# Designing a minibinder for a GNAT acetyltransferase

The target is a GNAT family acetyltransferase from Eubacteriales.

Target sequence: MIIEIAQSKDEPKIAKLDYHIPPSRLGECIRSGQVYVLKDDPTKNGGQDHRLKAPVVGVLRYSLFWRTIPFLDLLYIDDAYRRQGFGTQMMHDWETEMKKRGYKYVMTSTQADESAWQFYEKLGYHKVGGFLPPEQEAEELIYLKQLKLTEEG

Starting binder sequence: GSLTVAEQLAQKLLEAGEPTIRVPITDDEKEELKNDKDAEYDPNHPYGLLIVDVELDGRDYSIIGEFEGDNIIARIVDLDAN

This is the structural model for those sequences.
Amino acid sequence: MIIEIAQSKDEPKIAKLDYHIPPSRLGECIRSGQVYVLKDDPTKNGGQDHRLKAPVVGVLRYSLFWRTIPFLDLLYIDDAYRRQGFGTQMMHDWETEMKKRGYKYVMTSTQADESAWQFYEKLGYHKVGGFLPPEQEAEELIYLKQLKLTEEG
Amino acid sequence: GSLTVAEQLAQKLLEAGEPTIRVPITDDEKEELKNDKDAEYDPNHPYGLLIVDVELDGRDYSIIGEFEGDNIIARIVDLDAN
Repeated sequence: MIIEIAQSKDEPKIAKLDYHIPPSRLGECIRSGQVYVLKDDPTKNGGQDHRLKAPVVGVLRYSLFWRTIPFLDLLYIDDAYRRQGFGTQMMHDWETEMKKRGYKYVMTSTQADESAWQFYEKLGYHKVGGFLPPEQEAEELIYLKQLKLTEEG
Repeated sequence: GSLTVAEQLAQKLLEAGEPTIRVPITDDEKEELKNDKDAEYDPNHPYGLLIVDVELDGRDYSIIGEFEGDNIIARIVDLDAN
């Protein structure tokens, strides 16, 4: 399994998995280095045709809240690949890169009636607020993590 | 010869270069794109996702688009690029 920054040629596969962004805006996110992909190992499946290489089975996409704080917008892992630690690894790789770029904090959100907040709390995030978005019954909970300066890179 | 709607759209997108552009499209052209043998159209995607694979001049491309009224908002990706 490989975790890497998405390239433009990955865009059609990412578009099929990411239901939370207009397809017309996904390309900009990829060009800006805001998308990571989880791929099955291409060397195991034969690499004679790059179009038949590893499928994209996970996506991490982030943006900059207030243009200054990395905010996780999407973490998606295909059902067949869940509960194998890949979500944790994608988060770790992303947070490590954000720390290398000099960001001191990362954020995300999740709905109050979903169990994803347990995942974020295990990763060291804590609730810092919430709001009720339009057309959503559950409160959206806001989570924050301080990136430690002494953590090994 | 006669180009498919997908091939005509690919040429327009390649001439425009990198950005996503808005291209006028008739209802008949929409239906041809949705029914193209190399297309995947998901109307249940929240934005209405169309992906069409096209070969031009021996290179493979994908068009990624969404329909909006009398237009398709689309960009093209070179699948053979590094």

All structures and binding outcomes here come from computation rather than measurement.

## Step 1: I51E + E66Y

Our parent sequence, the best design so far, is initially the starting binder. Its I51 rests against target P12 and K16, and its E66 hydrogen-bonds to target S24. Is I51E + E66Y predicted to make the binder stick better?

Result: No, predicted binding stays roughly where it was, and neither mutation is kept. E51 adds a salt bridge to target K16, while Y66 trades the hydrogen bonds for contact with target P23. Gains and losses may cancel.

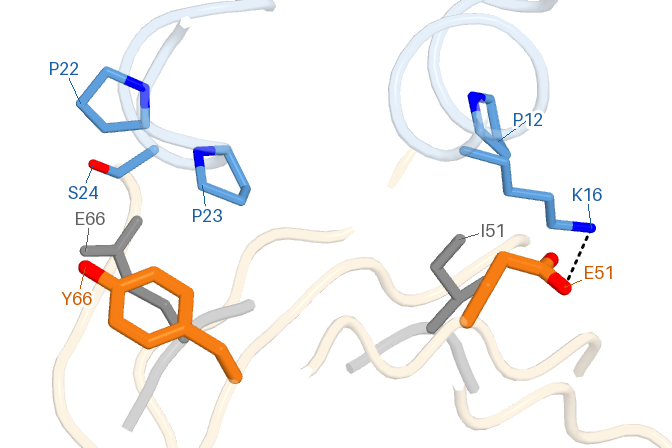
I51E + E66Y near target P12, K16, P23 and S24, with old side chains gray, new ones orange and target residues blue. Dashes in these pictures mark polar contacts in a single prediction; the text counts only contacts that most of the models share.

## Step 2: Y47R + D53G

Binder Y47 reaches from a loop to target I21, P22 and P23, while binder D53 has no lasting contact. Up, down or flat: predicted binding after Y47R + D53G?

Result: Down, so the parent sequence stays. No reliable bound structure emerges. Arginine may suit the nonpolar prolines less than a ring does, or glycine may loosen the binder's third strand.

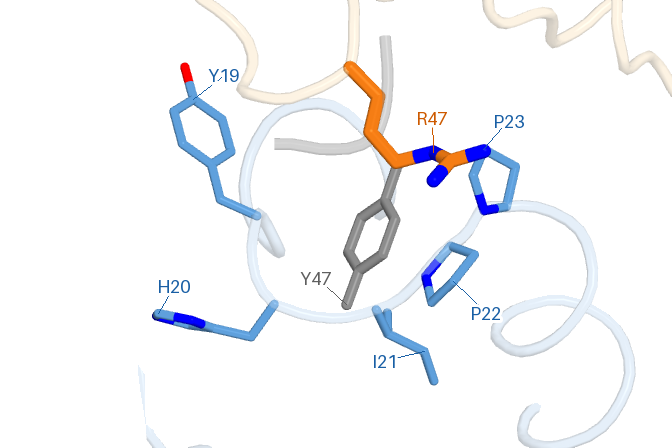
Y47R beside target Y19 through P23.

## Step 3: E18Q + S62F + I64T + I73T

On the binder's fourth strand, S62 touches target P12, and I64 touches target E11 and P12. Binder E18 and I73 graze target R31 and S24, respectively. Could E18Q + S62F + I64T + I73T give a tighter hold?

Result: No, the predicted hold is far looser, and the set is dropped. The binder's placement is uncertain, but phenylalanine may crowd target P12 while threonine takes away nonpolar surface.

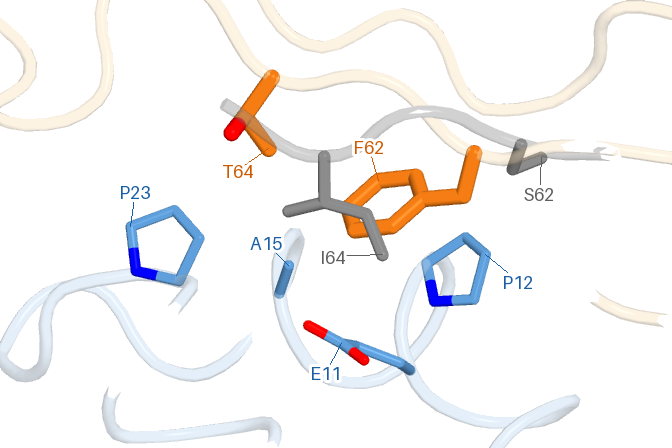
S62F + I64T near target E11, P12, A15 and P23.

## Step 4: Y47F + E66Y

Recall that binder Y47 covers target I21 through P23, and binder E66 hydrogen-bonds to target S24. Does Y47F + E66Y make the binder stick better?

Result: Yes, predicted binding improves, and both mutations enter the parent sequence. F47 preserves its position's contacts. Y66 lies against target P23 and hydrogen-bonds to target S24, while binder R75 gains packing against target E11. Two rings probably suit this proline-rich patch, though we cannot credit either mutation alone.

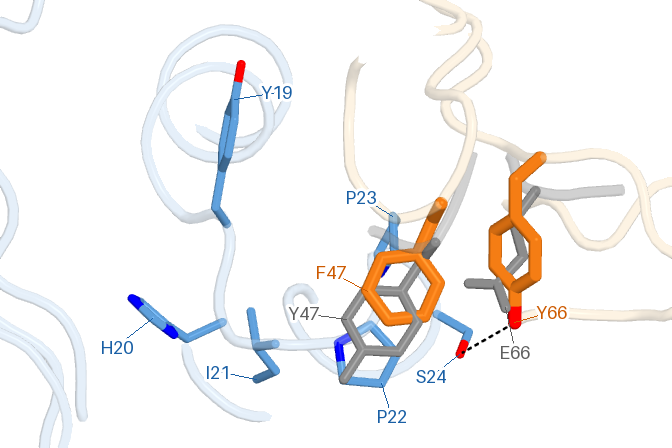
Y47F + E66Y around target Y19 through S24.

## Step 5: E40D + H45Y + I51Y + Y66G

Binder E40 forms a salt bridge with target K16. Binder H45 hydrogen-bonds to the target's A15 backbone and touches its Y19. Binder I51 meets target P12 and K16, and binder Y66 meets target P23 and S24. Does E40D + H45Y + I51Y + Y66G leave predicted binding up, down or flat?

Result: Sharply down, and nothing is kept. Without a dependable structure we can only suspect causes, such as the lost ring at 66, the shorter acid at 40 or crowding by the new tyrosines.

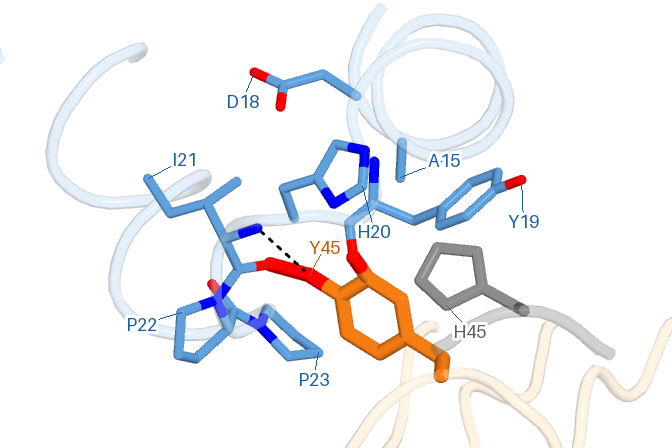
H45Y near target A15, D18 and Y19.

## Step 6: L13A + T20S + R22N + G65A

Binder T20, on the first strand, touches target S24 and hydrogen-bonds to its backbone. Binder L13, R22 and G65 make no consistent contact. Could L13A + T20S + R22N + G65A tighten the hold?

Result: Yes, the predicted hold is tighter, and all four join the parent sequence. S20 only brushes target S24, and binder R75 shifts its packing from target E11 to S24. These contacts do not explain the gain.

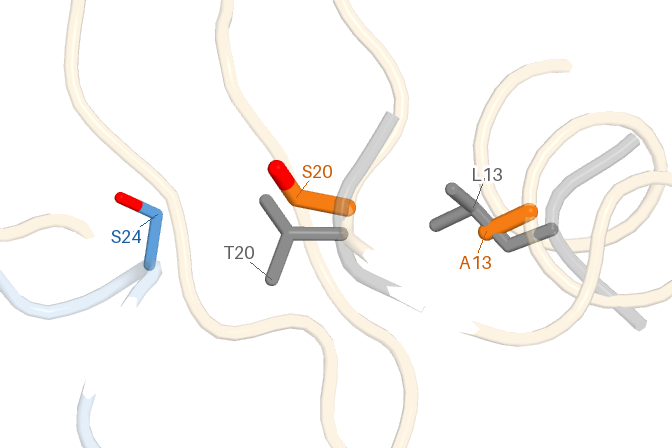
L13A + T20S, shown with target S24.

## Step 7: L49F + Y66I

Binder L49, on the third strand, nestles against target A15, K16 and P23. Binder Y66 engages target P23 and S24. What do you think: does L49F + Y66I improve binding?

Result: No, predicted binding becomes much worse, so both are discarded. F49 finds no stable contact, and I66 touches only target P23. The ring may fit poorly where leucine sat, and isoleucine has no hydroxyl to offer target S24.

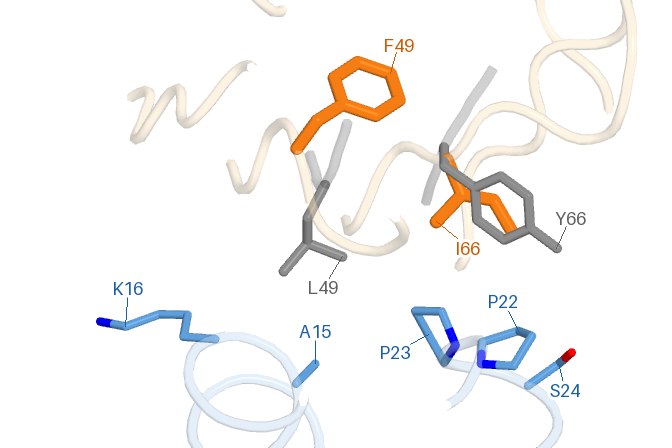
L49F + Y66I facing target A15, K16, P23 and S24.

## Step 8: F47L + I64L + Y66R + V77F

Binder F47 and Y66 together span target I21 through S24. Binder I64 and V77 both touch target E11, and I64 also meets target P12. After F47L + I64L + Y66R + V77F, is predicted binding up, down or flat?

Result: Far down, and the parent sequence stands. F77 reaches target S8, E11 and P12, and L64 meets target P12 and A15. However, L47 retains only target P23, and R66 disengages. Losing both rings at the proline patch probably outweighs the new contacts.

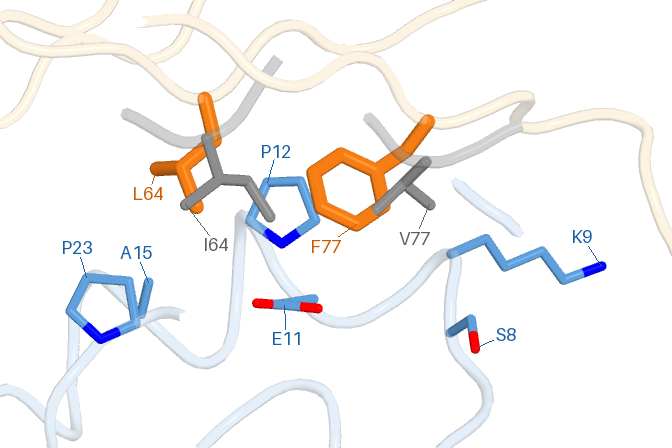
I64L + V77F near target S8, E11, P12 and A15.

## Step 9: P46N + I51M + L79S + N82D

Binder P46 leans on target Y19, and binder I51 on target P12 and K16. Near the binder's end, L79 and N82 skim target K9. Could P46N + I51M + L79S + N82D give a firmer hold?

Result: No, the predicted hold is much looser, and none is retained. Yet N46 adds a hydrogen bond to the target's Y19 backbone and M51 keeps both partners, while only the faint touches on target K9 vanish. The contacts leave this drop unexplained. Perhaps proline helps shape the loop carrying binder F47.

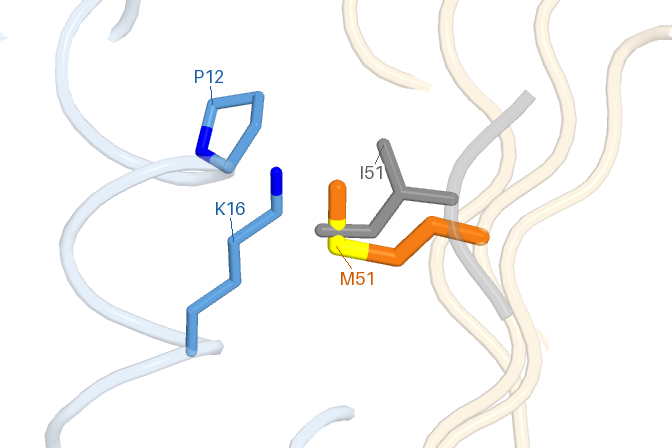
I51M beside target P12 and K16.

## Step 10: Y66L + R75Y

Binder R75, on the fifth strand, forms a salt bridge with target E11, touches target S24 and sits near the similarly charged target R31. Binder Y66 meets target P23 and S24. Does Y66L + R75Y help the binder stick?

Result: No, predicted binding is far worse, and we keep the parent sequence. Both new residues touch target P23, and Y75 also touches target S24. That packing apparently cannot repay the lost salt bridge and the hydrogen bond from binder Y66.

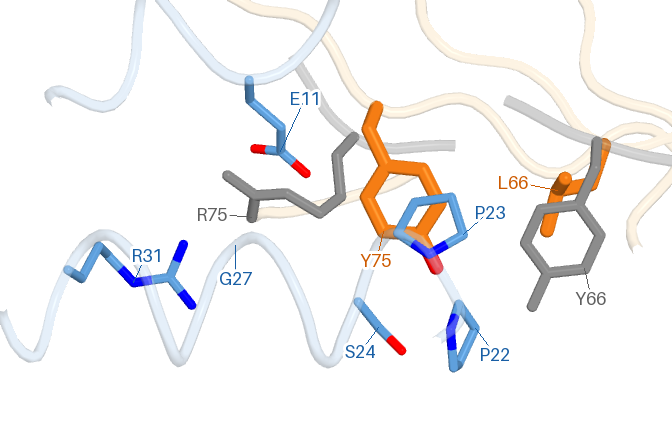
Y66L + R75Y near target E11, P23, S24 and R31.

## Step 11: I64W + L79R

Binder I64 sits against target E11 and P12, and binder L79 just reaches target K9. Up, down or flat: where does I64W + L79R take predicted binding?

Result: Steeply down, so neither is adopted. The complex cannot be modelled with confidence. Tryptophan may be too bulky against the target helix, and arginine may repel target K9.

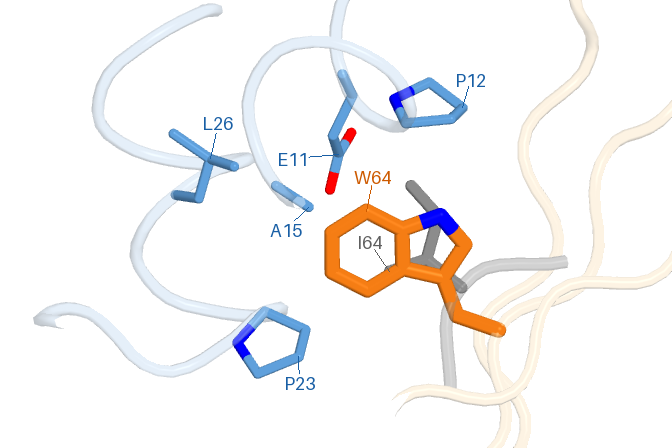
I64W among target E11, P12, A15, P23 and L26.

## Step 12: F47L + D80N

Binder F47 covers target I21, P22 and P23, whereas binder D80 has no regular partner. Could F47L + D80N strengthen the hold?

Result: No, the predicted hold is far looser, and both are set aside. L47 loses steady contact, binder L49 leaves target P23, and binder Y66 loses its hydrogen bond to target S24. F47L is the likelier cause, suggesting that the ring helps seat its neighbours.

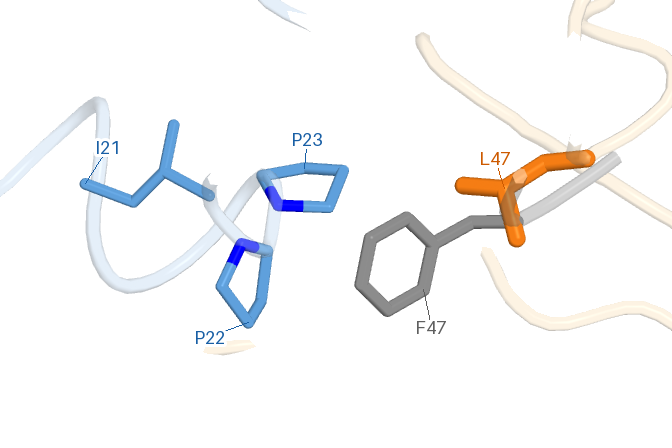
F47L opposite target I21, P22 and P23.

## Step 13: V23L + K30L + K37P + I73Y

Binder I73, on the fifth strand, grazes target S24. Binder V23, K30 and K37, in a strand, a helix and a loop, have no lasting target contact. Does V23L + K30L + K37P + I73Y make the binder stick better?

Result: Yes, predicted binding improves, and this becomes the parent sequence. None of the new residues steadily touches the target. Binder I64 gains target P23 as binder F47 and L49 lose it, and binder Y66 and E68 gain target P22. The benefit may come indirectly, through how the binder sits.

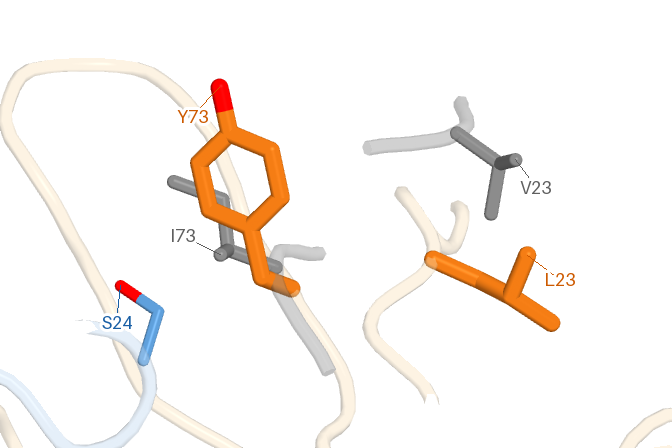
V23L + I73Y, shown with target S24.

## Step 14: F47W + Y66Q

Binder F47 now lies along target H20, I21 and P22. Binder Y66 covers target P22 and P23 and hydrogen-bonds to target S24. Is predicted binding up, down or flat with F47W + Y66Q?

Result: Down, leaving the parent sequence unchanged. W47 adds target P23 to its contacts, but Q66 keeps only that proline. Losses at 66 may outweigh anything the larger ring at 47 offers.

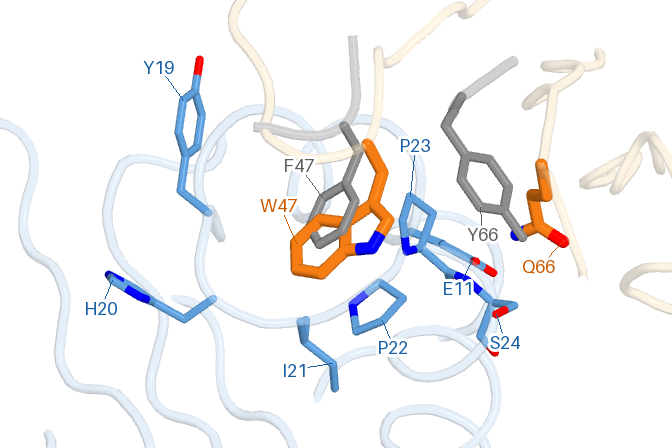
F47W + Y66Q around target H20 through S24.

## Step 15: F47L + N82H

Binder F47 still contacts target H20 through P22, and the binder's terminal N82 has no stable partner. Could F47L + N82H give a tighter hold?

Result: No, a looser hold is predicted, and neither is kept. L47 reaches only target P22, and binder H45 loses its hydrogen bond to target A15. As in step 12, leucine seems a poor substitute for a broad, flat ring.

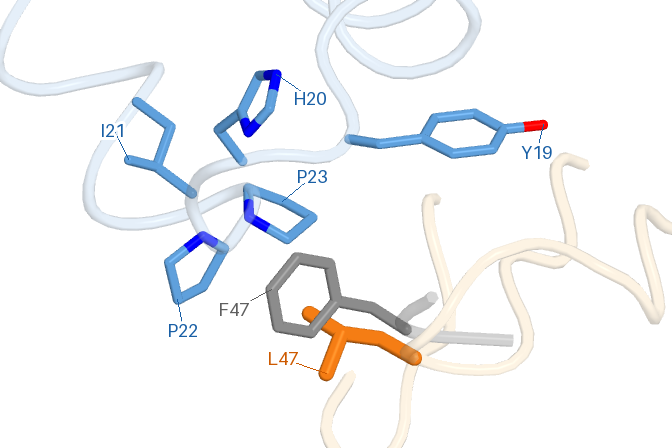
F47L alongside target Y19 through P23.

## Step 16: A39I + F47Y

Binder A39 sits in a loop without consistent target contact, while binder F47 faces target H20, I21 and P22. Would you expect A39I + F47Y to improve binding?

Result: No, predicted binding stays about level, so the parent sequence remains. Y47 covers target I21 through P23, and binder Y66 lets go of target P22. Either ring appears acceptable at 47.

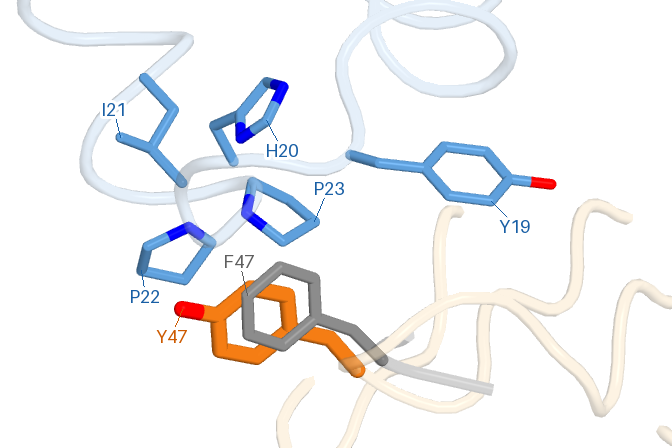
F47Y against target Y19 through P23.

## Step 17: E40Q + D42E + L49Y + Y66A

Binder E40 pairs with the charge of target K16, and binder D42 brushes target Y19. Binder L49 meets target A15 and K16, and binder Y66 spans target P22 through S24. Up, down or flat: predicted binding after E40Q + D42E + L49Y + Y66A?

Result: Far down, and the set is rejected. Q40 turns the salt bridge into a hydrogen bond, E42 remains marginal, and A66 keeps only target P23. New polar contacts, including one from Y49 to the target's P12 backbone, apparently cannot replace the lost charge and ring.

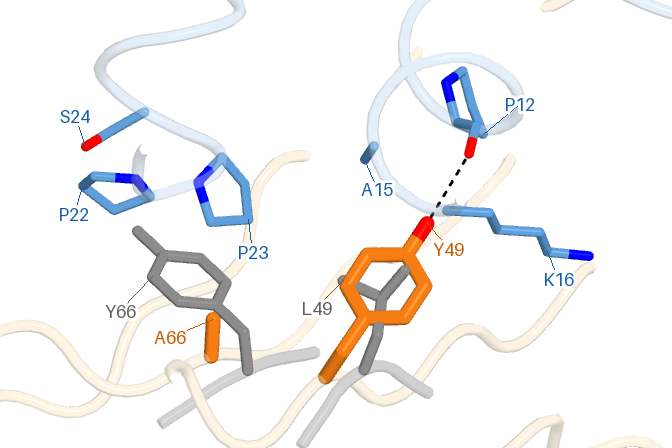
L49Y + Y66A near target P12, A15, K16 and P22 through S24.

## Step 18: N22E + N44D + I51T + N71D

Binder I51 touches target P12 and K16, and binder N22 skims target S24. Binder N44 and N71 lack steady partners. Could N22E + N44D + I51T + N71D tighten the hold?

Result: No, the predicted hold stays similar, and the parent sequence is retained. T51 keeps target K16 but loses target P12, and the new acids find no firm partners. Position 51 seems to tolerate a smaller, polar side chain.

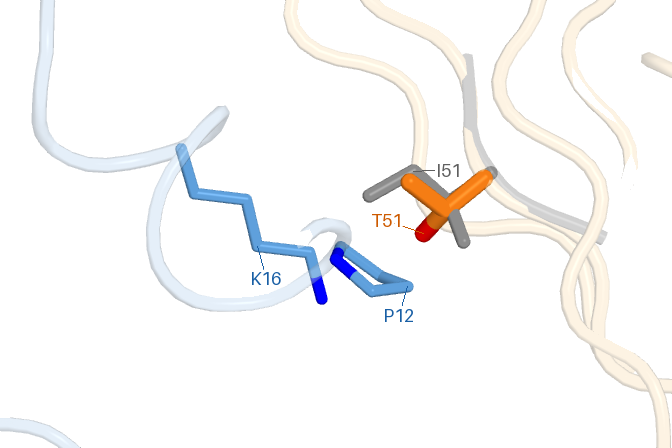
I51T next to target P12 and K16.

## Step 19: K12F + F47Y + G48A + N82D

Of binder K12, F47, G48 and N82, only F47 consistently meets the target, at H20 through P22. Does K12F + F47Y + G48A + N82D make the binder stick better?

Result: No, predicted binding is roughly unchanged, and none is carried forward. Y47 again covers target I21 through P23, and the others gain no contacts. The extra hydroxyl seems to matter little.

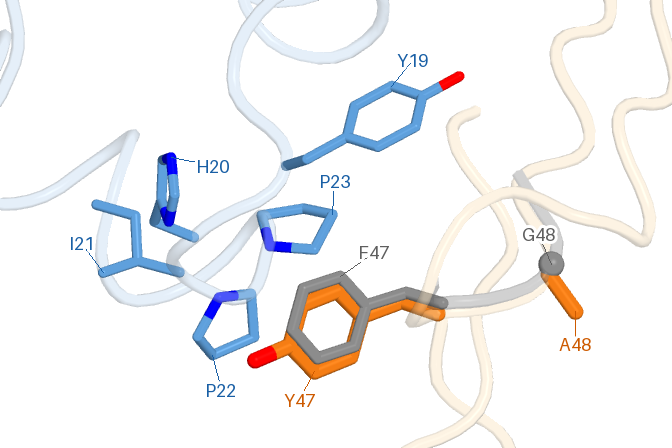
F47Y + G48A beside target Y19 through P23.

## What this target wants from a binder

The best design comes from step 13 and is predicted to bind far better than the start. It carries L13A + T20S + R22N + V23L + K30L + K37P + Y47F + G65A + E66Y + I73Y.

Final binder sequence: GSLTVAEQLAQKALEAGEPSINLPITDDELEELKNDPDAEYDPNHPFGLLIVDVELDGRDYSIIAYFEGDNIYARIVDLDAN

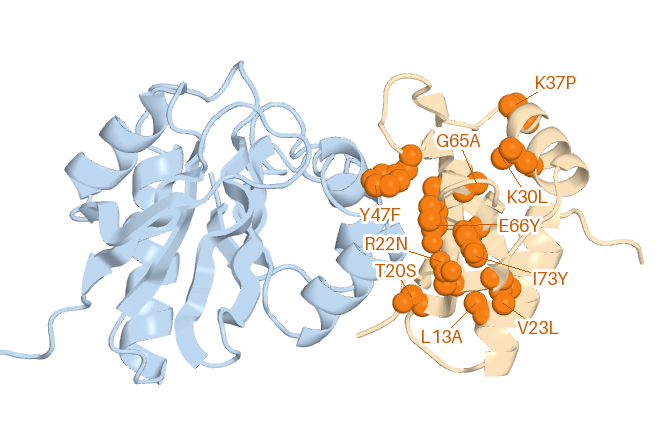
The final complex, with the target pale blue, the binder pale orange and side chains that differ from the start as orange spheres.

The predictions favor two aromatic rings against target H20 through S24. Binder position 47 suits phenylalanine or tyrosine. Position 66 suits tyrosine, which both covers the target's prolines and hydrogen-bonds to its S24.

Along the target helix from K9 to K16, they favor moderately sized side chains, mostly nonpolar: binder L49, I51, S62, I64, V77 and L79, with glutamate or threonine also tolerated at 51. Complementary charges flank this surface, binder E40 pairing with target K16 and binder R75 with target E11. The binder's H45 and P46 cover target Y19.

The predictions discourage leucine or arginine at binder position 47, replacing Y66, adding bulky rings at 49, 51, 62 or 64, and giving up P46 or either salt bridge. Because the mutations come in groups, each preference is an inference. Finally, the predictions favor preserving these central contacts while exploring positions outside the interface, where most of the retained mutations lie.